The target is a DUF4864 domain-containing protein from Rhodobacterales, and the sequence used may be a single domain of it.

Target sequence: MRSLLVTACLLSFAPVLSAQEAGDRAAIEAVIADQLADFTARDIAGAWDHASRAIRGIFGTPERFGAMVQGGYPMVWDNRNARFLDLREEGGRLRQRVAVTGPDGRDWVLDYEMIEQEDGWKINGVWILPPMEGMV

Starting minibinder, 81 residues: QEEEDEEVNEAARRLRELVKNYADYHFGSGYPGRDDPRARYALEIFRDAAEELAEQYKNRDPEIYEKLQRLIEEIEKILAQ

Structure prediction before any mutation:
Amino acid sequence: MRSLLVTACLLSFAPVLSAQEAGDRAAIEAVIADQLADFTARDIAGAWDHASRAIRGIFGTPERFGAMVQGGYPMVWDNRNARFLDLREEGGRLRQRVAVTGPDGRDWVLDYEMIEQEDGWKINGVWILPPMEGMV
Amino acid sequence: QEEEDEEVNEAARRLRELVKNYADYHFGSGYPGRDDPRARYALEIFRDAAEELAEQYKNRDPEIYEKLQRLIEEIEKILAQ
Repeated sequence: MRSLLVTACLLSFAPVLSAQEAGDRAAIEAVIADQLADFTARDIAGAWDHASRAIRGIFGTPERFGAMVQGGYPMVWDNRNARFLDLREEGGRLRQRVAVTGPDGRDWVLDYEMIEQEDGWKINGVWILPPMEGMV
Repeated sequence: QEEEDEEVNEAARRLRELVKNYADYHFGSGYPGRDDPRARYALEIFRDAAEELAEQYKNRDPEIYEKLQRLIEEIEKILAQ
């Protein structure tokens, strides 16, 4: 296989995947940024609207969802300075790492699992990752 | 029917994974447990969600029901400390 032929094959898939990934990245970032802003604005209904069907099924109501975030995820509830890190595919789902500053001034890295539903991208879970050296 | 069952199965699996991450971070040996009442309150919400989800599976999938019951027991052990 000549290098031009291999490059052409990769460009055939890469432009389609890159264009789709670029569009998905922008939409995913908008959803996460909007939900983080909803939490700092105490717009729990808005934050709830970004939750996936599975997350909504777990918590049942926006009020219980909001109480869970307030109690267990203070770096989300009172987030600042969100920064979008890598976006990767894992297990057929897109995952977006996001660095935030919490209310105590500490930096956190969160791993967002994203799922596309009929009405757009939704947040399907958020995992707290270990602190990265140099970010604390 | 089949799609609905798959979504409920997904919710049960998602809850277990979220609780494990949450509990490992706040109460695990790598991150010693905190005496933060807010962290305990959020864990109580996870327990209540697990109980409600377990009721949904009670007549649908006994294996998932039993896994959710074990998750509830683990949460209650942490809360009893």

The site has a helical side, including target A54, I55, I58, F59, R64, M68, G71 and G72, with Y73 in a loop. Its strand side includes target R93, W108, E113, N124, W127 and I128. The binder meets this surface mainly through its first two helices. All structures and outcomes here are computed predictions, and none has been measured in the laboratory.

## E52W

In silico, the E52W variant's affinity is on par with that of the starting design. In helix 2, binder E52 forms a salt bridge with target R64, whereas tryptophan only grazes target G57. The salt bridge therefore appears dispensable, although several other contacts shift too. The starting sequence remains the working design.

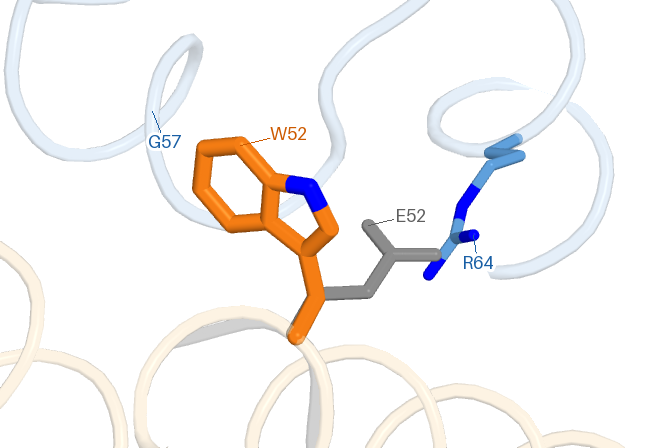
E52W beside target G57 and R64, with the old side chain in gray, the new one in orange and target residues in blue. Each close-up shows one of several predicted models, with close polar atoms joined by dashes; the discussion ignores those that don't recur across predictions.

## R38L

Binding under R38L is predicted to be preserved. Arginine and leucine at this helix 2 position both rest against target G71. Glycine offers no side chain to pair with, so this contact plausibly needs no charge. The swap is not kept.

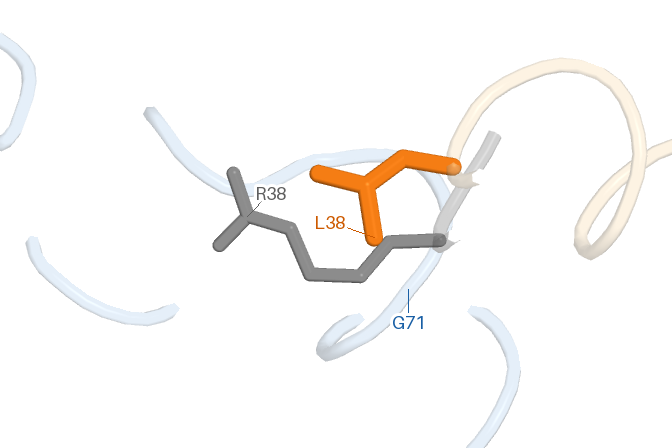
R38L beside target G71.

## E17I

The computed result for E17I is essentially unaltered binding. Binder E17, in helix 1, only brushes target W127, while isoleucine settles against it. A hydrocarbon side chain suits an indole ring, but the added contact brings no clear benefit, and the working design stays as it is.

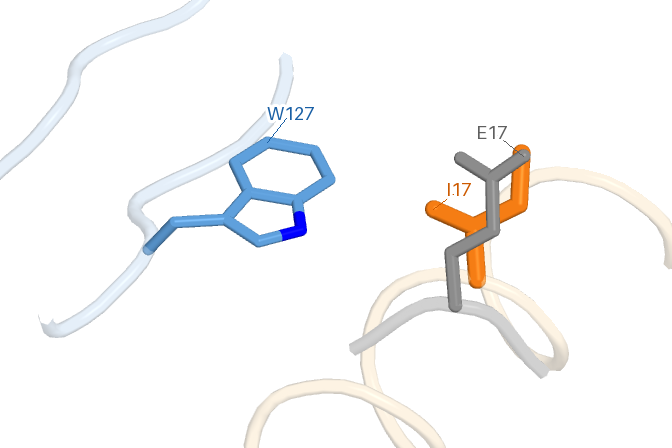
E17I beside target W127.

## R14F

R14F is expected to leave binding about unchanged. In helix 1, binder R14 lies against target I58, N124 and W127 and forms a salt bridge with E113, but it also sits near the target's positive R93 and R95. Phenylalanine keeps the N124 and W127 contacts. Relief from repulsion may offset the loss of the salt bridge and the I58 contact. The swap is set aside.

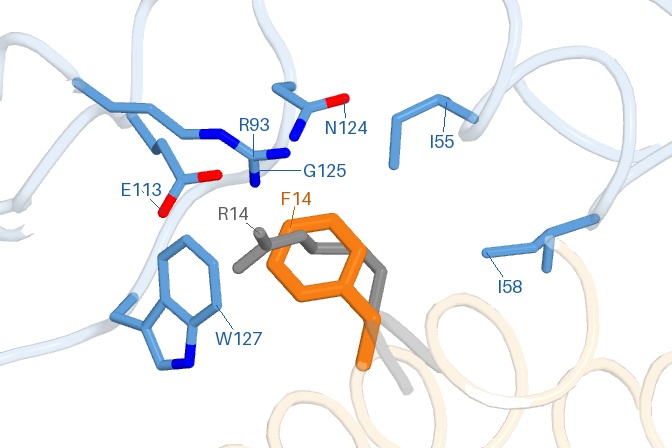
R14F among target I55, I58, R93, E113, N124 and W127.

## R34D

For R34D, modelled binding is level with that of the working design. Neither residue holds a lasting contact with the target from this binder loop, which may be why reversing the charge matters so little. R34 stays.

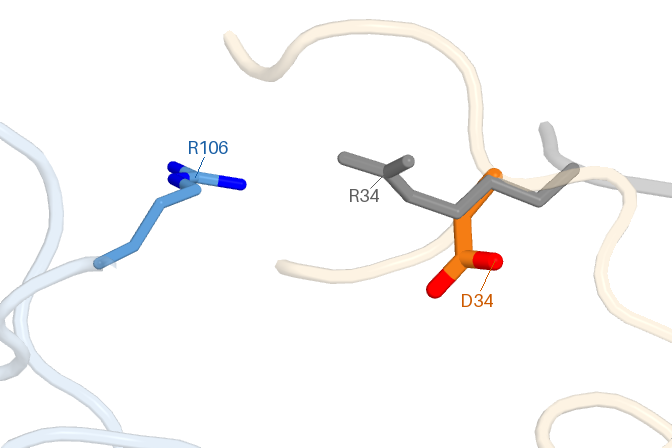
R34D with target R106.

## R38K

R38K is predicted to favor complex formation. Lysine lies against target G71, just as arginine and leucine do, so the contacts do not explain the gain. K38 enters the working design.

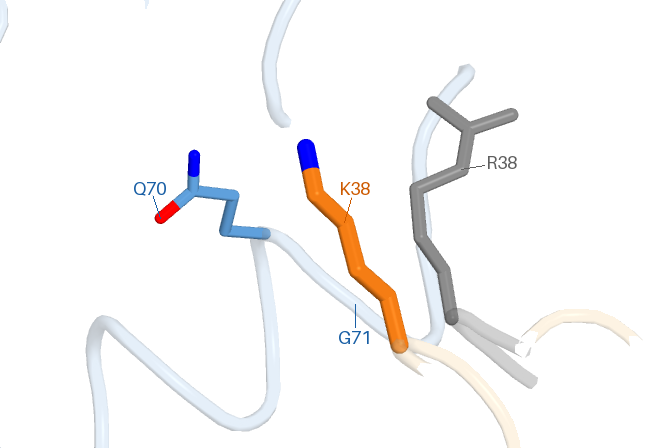
R38K beside target Q70 and G71.

## A11K + E17K

In silico, the affinity of A11K + E17K improves over that of the working design. Both swaps are in helix 1. Binder A11 reaches only target A54, while lysine extends along A54, G57 and I58. At position 17, lysine makes lighter contact with target W127 than glutamate does in this comparison. Binder R14 also gains contact with target I55 and N124.

The long hydrocarbon stem of K11 may help by covering more of the target helix, but neither swap is tested alone. Both are carried forward.

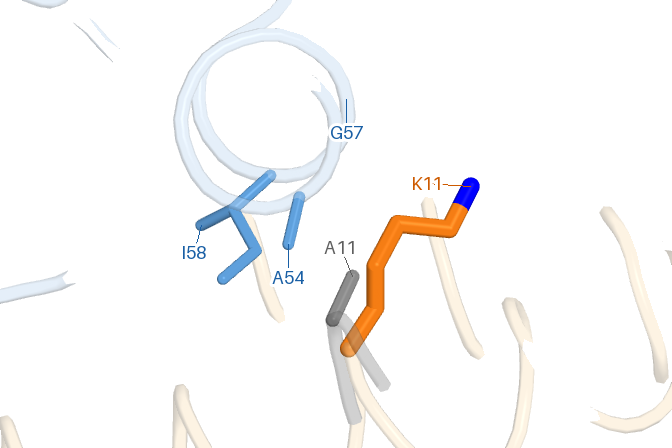
A11K beside target A54, G57 and I58.

## D48S

Predicted binding is impaired under D48S. In helix 2, both aspartate and serine only skim target R64. Losing a negative charge near that arginine could weaken a longer-range attraction, though the direct contacts show no cause. D48 stays.

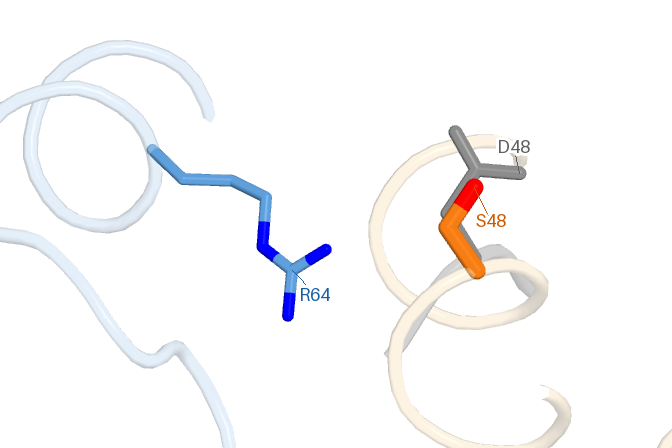
D48S beside target R64.

## D5E + L18M

For D5E + L18M, the computation gives weaker binding. Both positions are in helix 1, where residue 5 has no stable target contact before or after. Binder L18 rests on target W127, and methionine additionally reaches target I55 and F59. Its flexibility may cost more than that reach returns, but an effect of D5E cannot be excluded. Neither swap is kept.

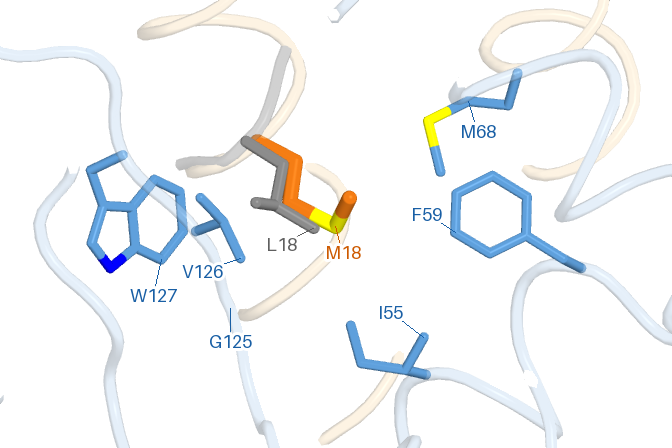
L18M among target I55, F59, M68 and W127.

## Y31I + F46M

Y31I + F46M is expected to weaken binding. Binder loop position 31 makes no lasting target contact with either side chain in this comparison. In helix 2, binder F46 sits against target F59 and M68, and methionine retains only M68. Loss of the contact between aromatic rings is a plausible cause, though the paired swaps leave it unproven. The working design is unchanged.

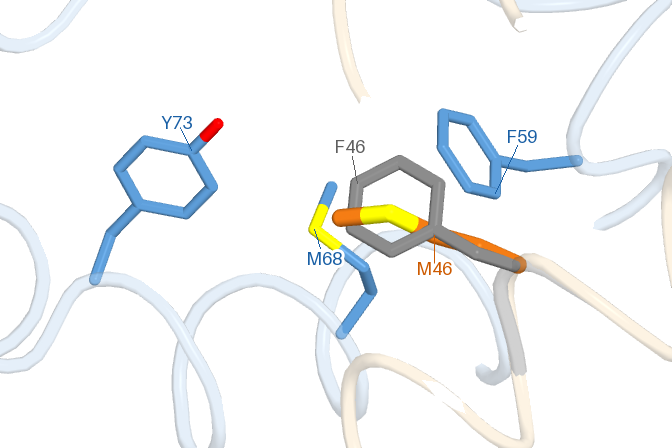
F46M beside target F59, M68 and Y73.

## R14L + L68A

The R14L + L68A variant is modelled as binding more strongly than the working design. Binder L14 keeps arginine's contacts with target I55, I58 and N124 and here touches W127. It gives up the salt bridge to target E113 and a hydrogen bond to the N124 backbone, but also removes a positive charge near target R93.

Nearby, binder R13 now pairs with target E113, binder E10 hydrogen-bonds to target N124, and binder K17 gains a backbone hydrogen bond with target W127. Leucine seems to suit the nonpolar patch while its neighbors take over the polar contacts. Position 68, in binder helix 3, has no persistent target contact, but L68A could act through the fold, so the credit cannot be divided. Both swaps are kept.

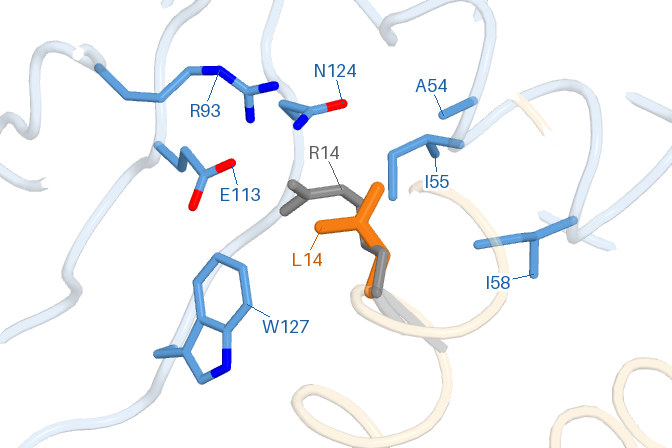
R14L among target I55, I58, R93, E113, N124 and W127.

## Y22L

The prediction is that Y22L favors complex formation. In helix 1, leucine contacts target G72 and Y73 as tyrosine does, while binder K38 loses its contact with target G71. A smaller, wholly nonpolar side chain may fit more easily here, although no new contact accounts for the gain. L22 joins the working design.

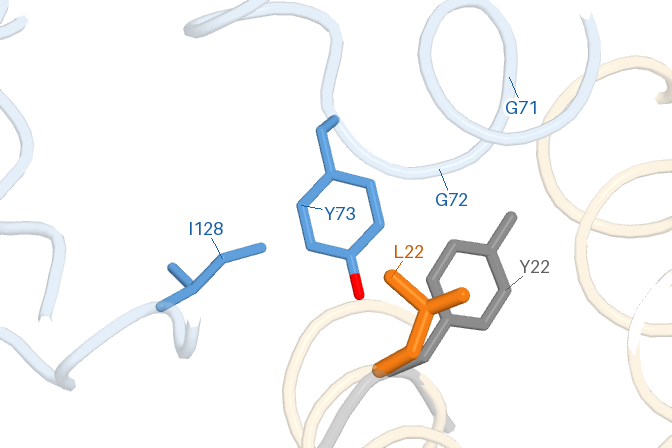
Y22L among target G71, G72, Y73 and I128.

## F46R

In silico, the F46R variant's affinity falls far below that of the working design. Like methionine, arginine keeps target M68 and loses F59. Binder L22 also loses target Y73 and binder I45 loses target R64, though binder N21 gains contact with target I128. Placing a charge in this nonpolar patch probably adds a desolvation cost to the loss of the ring. F46 stays.

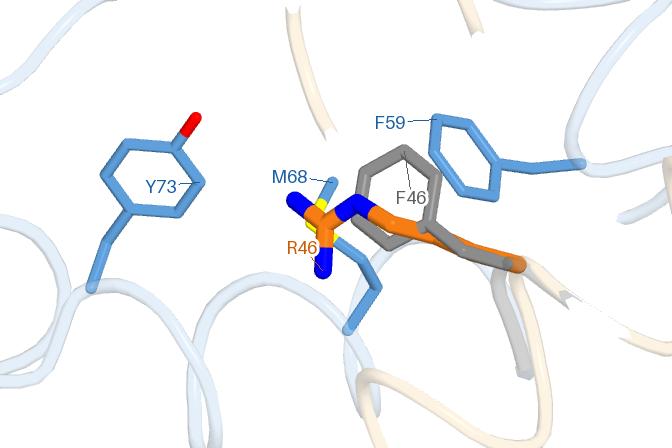
F46R beside target F59, M68 and Y73.

## L14Q + L22M

Binding under L14Q + L22M is predicted to be impaired. Glutamine hydrogen-bonds to target E113 and the N124 backbone but leaves I55 and I58. Methionine keeps target G72 and loses Y73. Binder K17 gains a salt bridge with target E113 while approaching the target's positive R95. The new polar contacts apparently fail to repay the lost nonpolar ones, though either swap could be responsible. Both leucines stay.

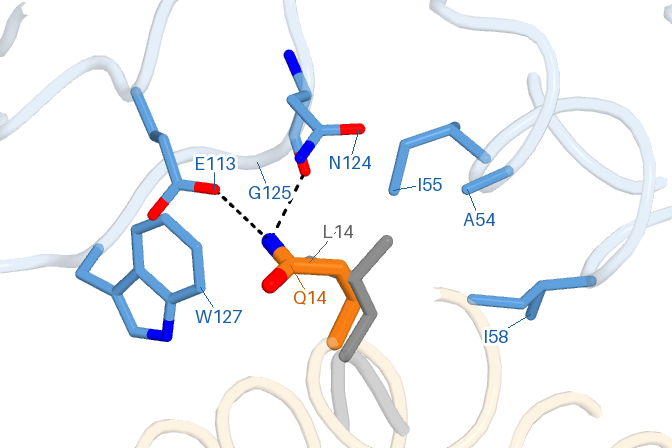
L14Q among target I55, I58, E113, N124 and W127.

## K20R

The expectation for K20R is little change in binding. This helix 1 swap conserves the charge, and neither side chain engages the target consistently. It is not adopted.

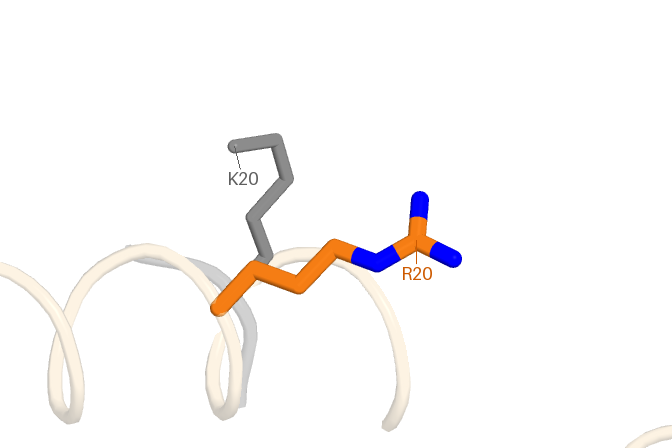
K20R, with no target residue near enough to be drawn.

## S29E + A39P

Modelled binding of S29E + A39P is on par with that of the working design. Binder loop position 29 has no stable target contact either way, and proline in helix 2 grazes target G71 as alanine does. Binder K38 regains target G71 while binder A42 loses target M68, changes that may cancel. Neither swap is kept.

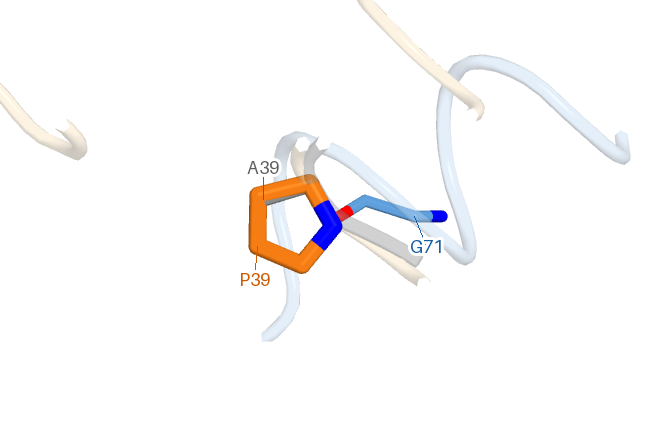
A39P beside target G71.

## The resulting design

The best design carries A11K + R14L + E17K + Y22L + R38K + L68A. It is predicted to bind far better than the start, and its interface is modelled with confidence.

Final sequence: QEEEDEEVNEKARLLRKLVKNLADYHFGSGYPGRDDPKARYALEIFRDAAEELAEQYKNRDPEIYEKAQRLIEEIEKILAQ

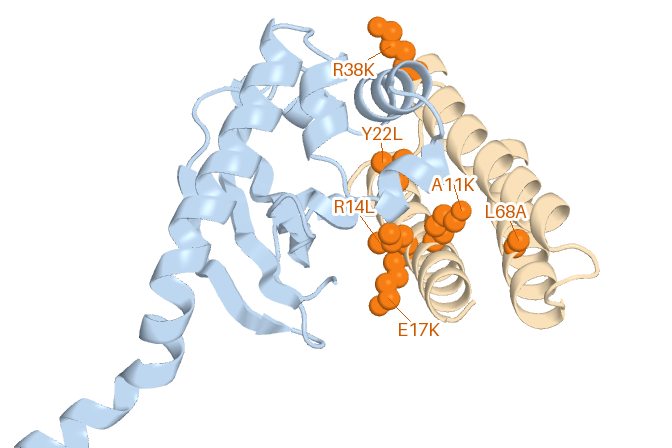
The final complex, with the target in pale blue, the binder in pale orange and side chains that differ from the start as orange spheres.

## What this target wants

The predictions favor nonpolar coverage of the target's helical side. The clearest preference is for phenylalanine at binder position 46, against target F59 and M68. Leucine is favored over tyrosine at binder position 22, beside target G72 and Y73. On the evidence of paired swaps, the predictions also favor binder L14 against target I55 and I58, and the long K11 along target A54, G57 and I58. Binder L15, A42, I45 and A49 complete this surface but are never varied.

On the strand side, binder K17, L18 and N21 lie against target W127, and binder Y25 meets target W108 and I128. Binder N21 and H26 hydrogen-bond to the target backbone, while binder E10 and R13 pair with target R93 and E113, respectively. Most of these roles rest on the modelled structure alone. Lysine at binder position 38 and aspartate at 48 are favored without a clear explanation in the contacts.

The predictions argue most strongly against arginine at binder position 46. Variants with glutamine at 14 or methionine at 18, 22 or 46 also fare worse, though each carries another swap. Extra contacts alone are a poor guide: the favored pattern is leucine and phenylalanine on the target's nonpolar patches, with charged and polar partners around them.